# Editing a nanobody against a cassava lipid transfer family protein

The target was a bifunctional inhibitor/plant lipid transfer protein/seed storage helical domain-containing protein from cassava (Manihot esculenta). The site combined a short strand, a partly hydrophobic helical face and adjoining loops.

Target sequence: MKMMSLWGLGLALLVVTANQVHASVCPEVISALSPCHDFLVGSDQSPTSSCCVSAQNLNSGATDQPKRTHLCECFQQLIYILGIKVDKAKQLPTLCSIHNAVPVDPNVDCTK

Starting nanobody (VHH): QVQLQESGGGLVQAGSSLRLACAATGSIDNIYFMGWYRQAPGKQRGMVAIIKGSGKIHYADSVKGRFTISRDNAKNTVYLQMNSLKPEDTATYYCHALLYYEYGGSPTWIAYWGQGTQVTVSS

Folding the sequences together gives this model.
Amino acid sequence: MKMMSLWGLGLALLVVTANQVHASVCPEVISALSPCHDFLVGSDQSPTSSCCVSAQNLNSGATDQPKRTHLCECFQQLIYILGIKVDKAKQLPTLCSIHNAVPVDPNVDCTK
Amino acid sequence: QVQLQESGGGLVQAGSSLRLACAATGSIDNIYFMGWYRQAPGKQRGMVAIIKGSGKIHYADSVKGRFTISRDNAKNTVYLQMNSLKPEDTATYYCHALLYYEYGGSPTWIAYWGQGTQVTVSS
């Protein structure tokens, strides 16, 4: 880069390693979605019962608007981190009989 | 601390093949999945292919039948064989790994990204 390019080989290595680390967002939501991951990213026609139990618990915990907004924002970030297929995410509430599900849509306004 | 190193990108003509490699080094215990994501200009970064620690493999619909992900467990390296390349496959391809730890009884999730390698497919 600027004046330090010749002596910055060690510093360049440190910068590269630092830029590759991202703290996980919403670790409680990732943990709750892990039983659903194969359905959400794959070709399975239906989620497992353990996935549905976890998804129901996650949604029922969002009892007020601030919690629903937080969960919505978590979903938007986790779609790309977890590789979630949006059409699968939209099907999950119906397949698990979850009513008033928090939206999973990268383009929705989570504040409503 | 984990380092992901991509290789194998380049400029090729439509219909050609490329093979990407991503080597994971450092403290790489408990990989939940590794794989490839891509980002084309003006688009969001999206999953292309992942392989889970269990060995289960998933693909984006747009690459099924053309791309194949594989893993060499001894080297902690994943490969993406890309056949029948199209101009719409042009993107920066990023290696991605999600690790899961349960130290002290609390789950910890850590995502790592490589620097990206450019794949350009000309007509």

All structures and effects on binding were computed rather than measured, with each verdict reflecting how a predicted interface was rated. Each candidate was made from the incumbent, the best design so far, and compared with it. Residues are numbered sequentially along each chain.

## Y59W

In the binder's CDR2, Y59 hydrogen-bonded through its backbone to target K85. With Y59W applied, predicted binding was maintained, and the starting design remained the incumbent. Tryptophan kept the bond, presumably because it required no particular side chain.

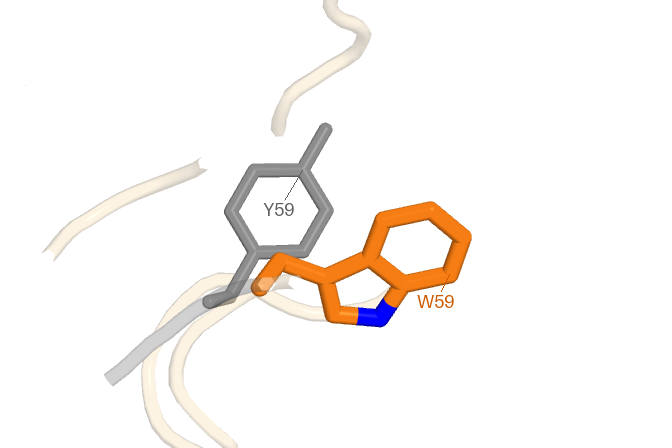
Y59W is shown with the old side chain gray and the new one orange; target residues, otherwise blue, are too distant to appear. In every panel, a dashed line is a polar contact in that particular model; some don't hold up in repeat predictions, and the text doesn't count them.

## K52T, K56S and W109V

Binder K52 hydrogen-bonded to target H37 and formed a salt bridge with D38, which binder K56 also touched. In CDR3, W109 covered target P27, I30, S31 and S34. In the K52T/K56S/W109V variant, predicted recognition was far poorer. No reliable pose emerged, and the effects of losing positive charge and aromatic surface could not be separated.

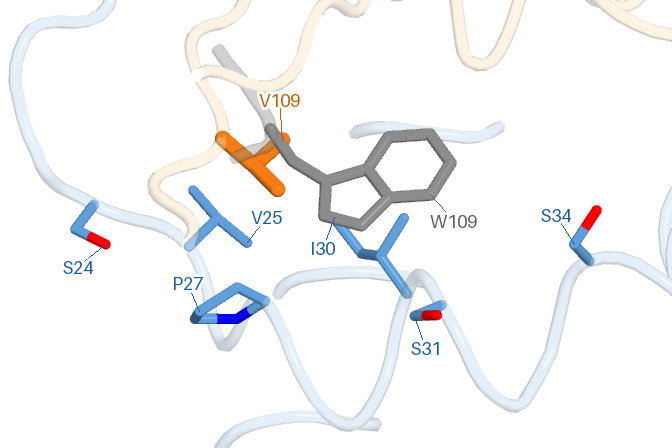
W109V is shown with target S24, V25, P27, I30, S31 and S34.

## L98N

CDR3 residue L98 only grazed target L82. L98N rendered the binder far less sticky in the prediction. The complex could not be placed confidently; perhaps leucine provided hydrophobic support for the loop that a polar amide could not.

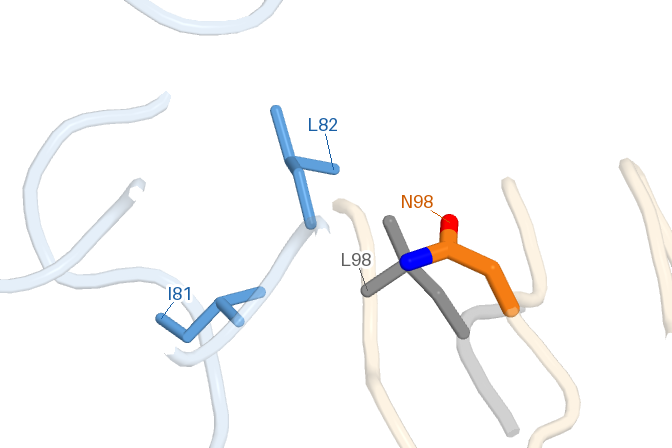
L98N is shown beside target I81 and L82.

## K52N

This edit replaced only the CDR2 lysine that engaged target H37 and D38. For mutant K52N, computed binding was greatly diminished. No dependable pose remained, plausibly because short, neutral asparagine could not reproduce the salt bridge.

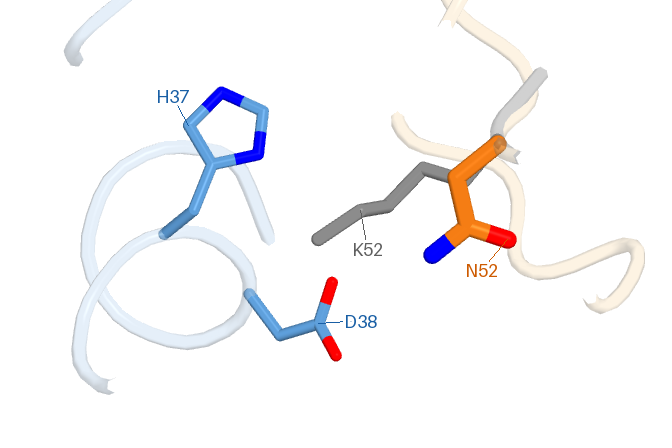
K52N is overlaid on the earlier design's pose, near target H37 and D38.

## Y32M, H58N and W109L

Binder Y32 contacted target S34 and H37, while binder H58 hydrogen-bonded to target D38 and lay against V41 and G42. Binder W109 covered the helical face. With Y32M, H58N and W109L, the modelled association deteriorated sharply. The pose became uncertain, possibly because flat packing surfaces were lost at several places together.

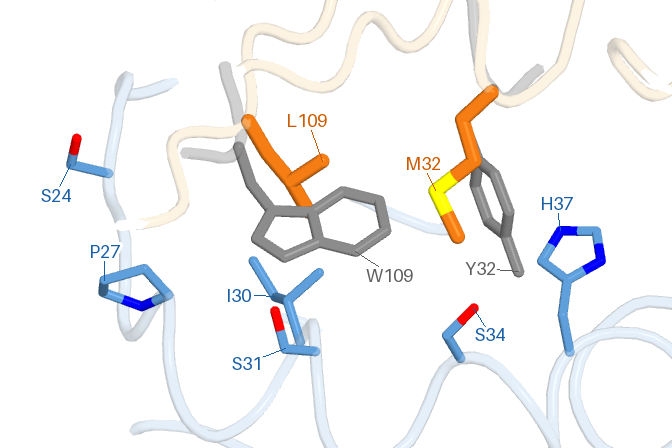
W109L and Y32M are shown with target S24, P27, I30, S31, S34 and H37.

## F33Y

In CDR1, F33 rested against target H37 and L82. With F33Y applied, predicted binding was greatly reduced. Tyrosine kept the H37 contact but lost L82, suggesting that its hydroxyl fitted poorly beside this hydrophobic patch.

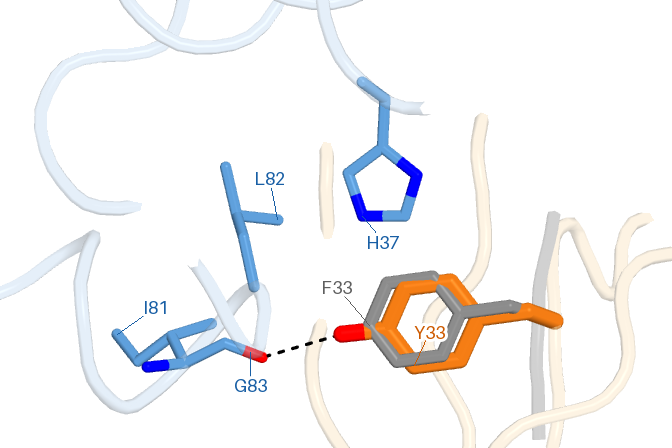
F33Y is shown among target H37, I81, L82 and G83.

## Y32H, H58N and W109H

These edits replaced the binder rings facing target S34 and H37, target D38, and the helix around target I30, respectively. In the Y32H/H58N/W109H variant, computed recognition was much poorer. No trustworthy pose resulted. Small, polar histidines may have been inadequate substitutes, although H58N could equally have been responsible.

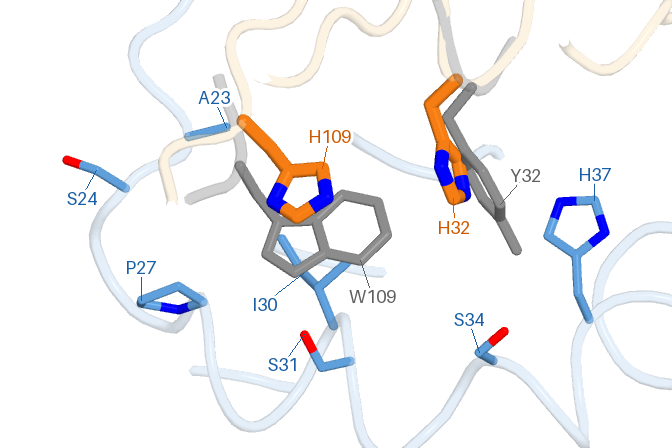
W109H and Y32H are shown with target residues including P27, I30, S31, S34 and H37.

## Y32F

CDR1 residue Y32 hydrogen-bonded to the backbone of target S34 and leaned on H37. Y32F made the binder stickier in the prediction, and this candidate became the incumbent. Phenylalanine packed against both residues, and binder K52 gained packing against target H37. The ring apparently mattered more than the hydroxyl, whose bond may not have repaid the cost of shedding water.

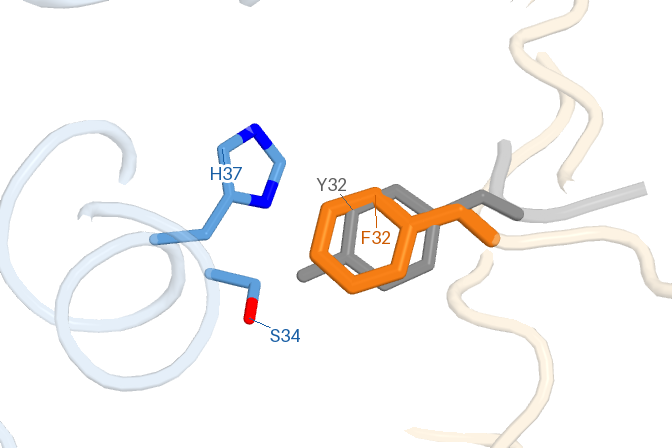
Y32F is shown against target S34 and H37.

## K56R, Y101E and A111V

In the incumbent, binder K56 touched target D38 and formed a salt bridge with D44. In CDR3, Y101 had no persistent contact, and A111 shared a backbone hydrogen bond with target H22. For mutant K56R/Y101E/A111V, predicted binding was enhanced, and all three edits were carried forward.

Arginine bridged both target D38 and D44, as its broad guanidinium group allows. Valine, which suits strand conformations, kept the backbone bond and added packing against target S24 and I81. Binder E101 made no lasting contact. Either set of new contacts could have helped, but no edit was tested alone here.

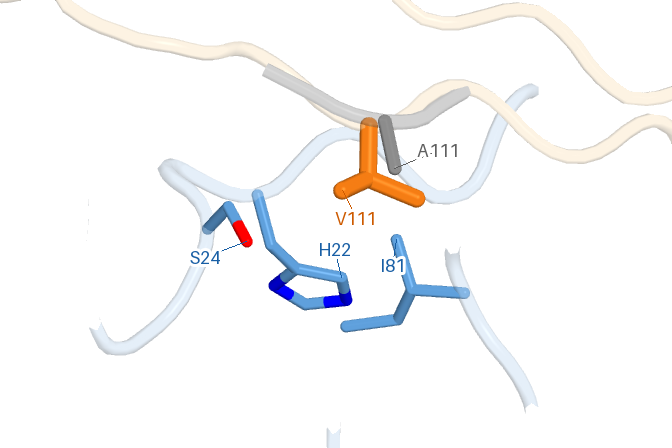
A111V is shown with target H22, S24 and I81.

## F33Y, K52Y and Y103F

Binder F33 touched target H37 and L82, binder K52 engaged target H37 and D38, and binder Y103 lay against target A23. With F33Y, K52Y and Y103F, the predicted association worsened severely. No convincing pose was found, in keeping with the earlier single edits at binder positions 33 and 52. The effect of Y103F remained unknown.

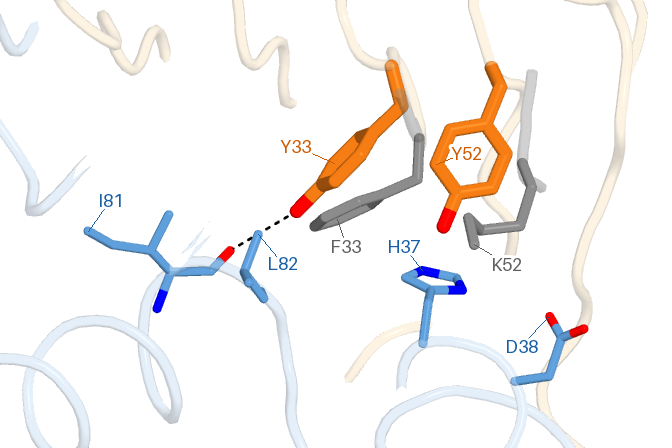
K52Y and F33Y are shown with target H37, D38, I81 and L82.

## L99A

CDR3 residue L99 had no consistent contact with the target. With L99A applied, predicted binding was enhanced, and the edit joined the incumbent. Alanine made no steady contact either, and binder I50 lost its packing against target V41, so the contacts did not explain the gain.

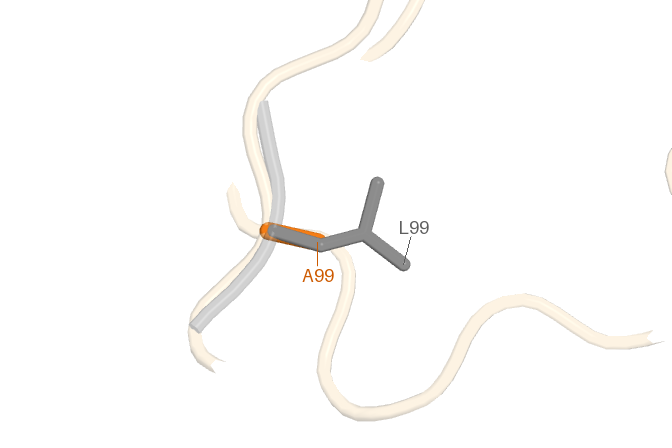
L99A is shown with no target residue near enough to draw.

## F32N, F33N and T108I

Binder F32 and F33 together covered target S34, H37 and L82, while binder T108 brushed target A23 and P27. In the F32N/F33N/T108I variant, modelled recognition was far poorer. The binding geometry was unresolved. Losing both CDR1 rings was a plausible cause, though T108I may have contributed.

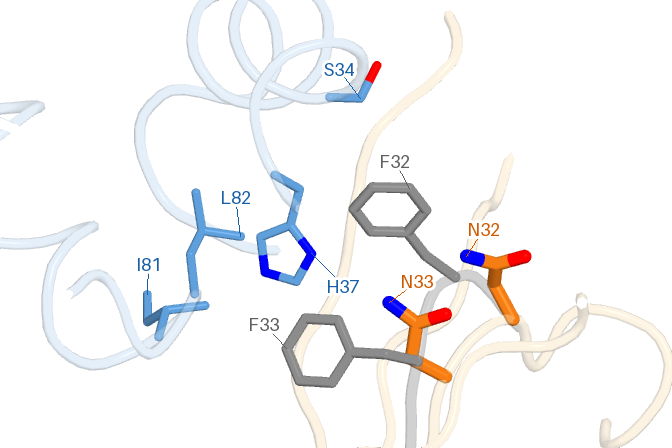
F33N and F32N are overlaid on the earlier design's pose, with target S34, H37, I81 and L82.

## L98G

Binder L98 lightly touched target I30 and L82. L98G left the binder much less sticky in the prediction. There was no reliable pose to inspect, but glycine removes the side chain and frees the backbone, which may have unsettled CDR3.

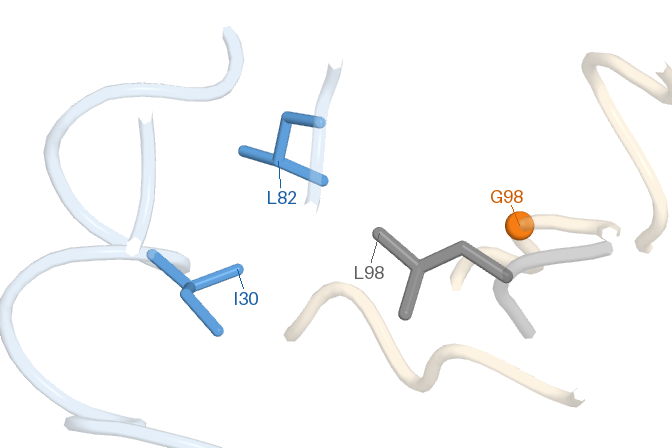
L98G is shown near target I30 and L82.

## R56Q

Binder R56 formed salt bridges with target D38 and D44. For mutant R56Q, computed binding was diminished. Glutamine lost both bridges and only skimmed D38, suggesting that this acidic patch favored positive charge over polarity alone.

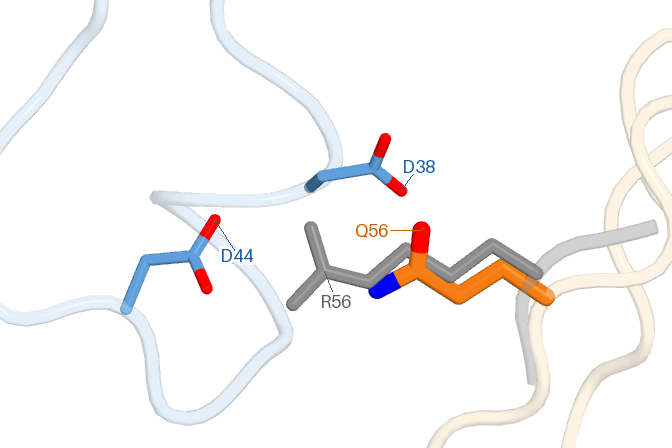
R56Q is shown facing target D38 and D44.

## Y112A

At the end of CDR3, Y112 lay against V21 in the target's strand. With Y112A, the modelled association deteriorated. Alanine made only glancing contact with target Q20, and binder D61 lost its salt bridge to target K85. A methyl group was probably too small to cover the valine.

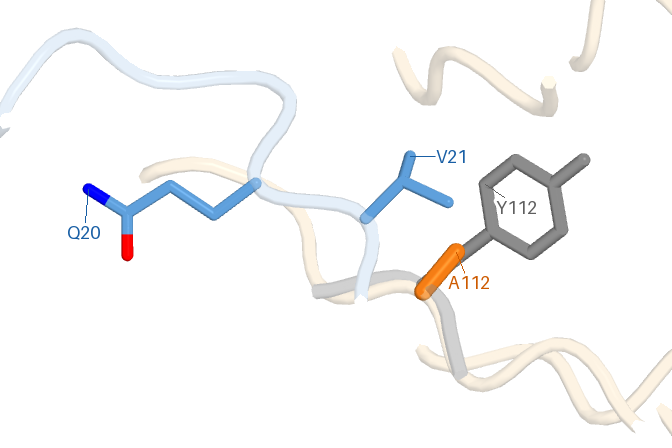
Y112A is shown beside target Q20 and V21.

## F33H

The ring of binder F33 sat against target H37 and L82. With F33H applied, predicted binding fell steeply. Histidine scarcely reached either residue. As with tyrosine, a more polar ring seemed ill suited to this position.

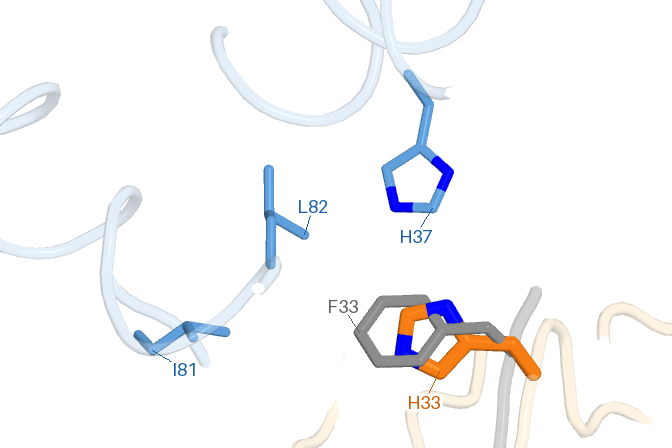
F33H is shown with target H37, I81, L82 and G83.

## W109I

Binder W109 packed against target P27, I30 and S31 and hydrogen-bonded to S24, P27 and S31. In the W109I variant, computed recognition was far poorer. Isoleucine kept a backbone bond to S24 and touched P27 and I30, but lost the other bonds and the S31 packing. Hydrophobicity alone apparently could not replace the indole's breadth and hydrogen bonding.

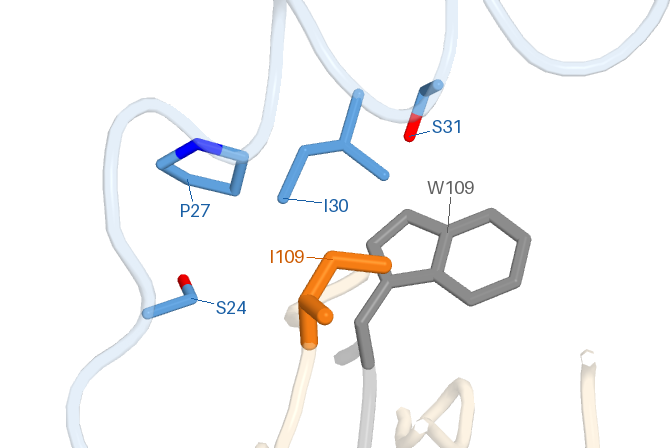
W109I is shown against target S24, P27, I30 and S31.

## L98F

Binder L98 made only marginal contact with target I30 and L82. L98F rendered the binder far less sticky in the prediction. Phenylalanine packed against target I30, I81 and L82, but binder W109 lost its bonds to the backbone of target S24 and P27 and paired with A23 instead. The larger ring may have pushed CDR3 out of register along the target's strand.

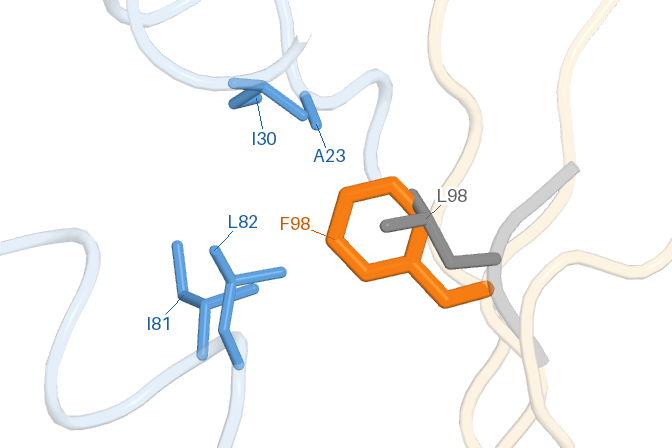
L98F is shown among target A23, I30, I81 and L82.

## F32Q

Binder F32 rested on target S34 and H37. For mutant F32Q, predicted binding was diminished. Glutamine held no stable contact, probably because a flexible, polar chain could not supply the ring's flat surface.

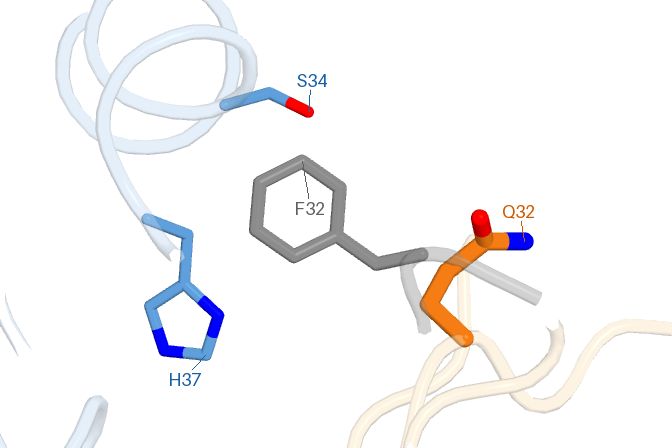
F32Q is shown near target S34 and H37.

## Final design: Y32F, K56R, L99A, Y101E and A111V

The best design was the incumbent established by L99A. Its interface was predicted with confidence, and its computed binding was far better than that of the starting nanobody.

Final sequence: QVQLQESGGGLVQAGSSLRLACAATGSIDNIFFMGWYRQAPGKQRGMVAIIKGSGRIHYADSVKGRFTISRDNAKNTVYLQMNSLKPEDTATYYCHALAYEEYGGSPTWIVYWGQGTQVTVSS

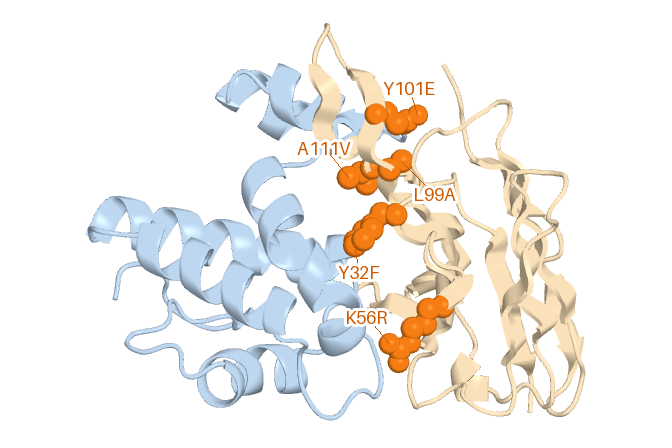
The final complex is shown with the target pale blue, the binder pale orange and side chains differing from the start as orange spheres.

## What the target wanted from a binder

Against the target's helical face, the predictions favored aromatic binder residues: phenylalanines at 32 and 33 around target H37, and tryptophan at 109 over target P27, I30 and S31. At the acidic patch they favored long, positive side chains, with binder K52 meeting target D38 and binder R56 spanning target D38 and D44. Binder H58 also bonded to target D38, but was never edited alone.

Along the target's strand, the favored design combined backbone pairing with packing from binder V111 and Y112, although valine's own contribution was not isolated. Within CDR3, alanine was preferred to leucine at 99, while leucine at 98 outperformed polar, smaller and larger replacements despite its slight contact.

The predictions argued against polar substitutes for the CDR1 phenylalanines, neutral residues at binder positions 52 and 56, smaller side chains at 109 and 112, and extra bulk at 98, even when that bulk added contacts.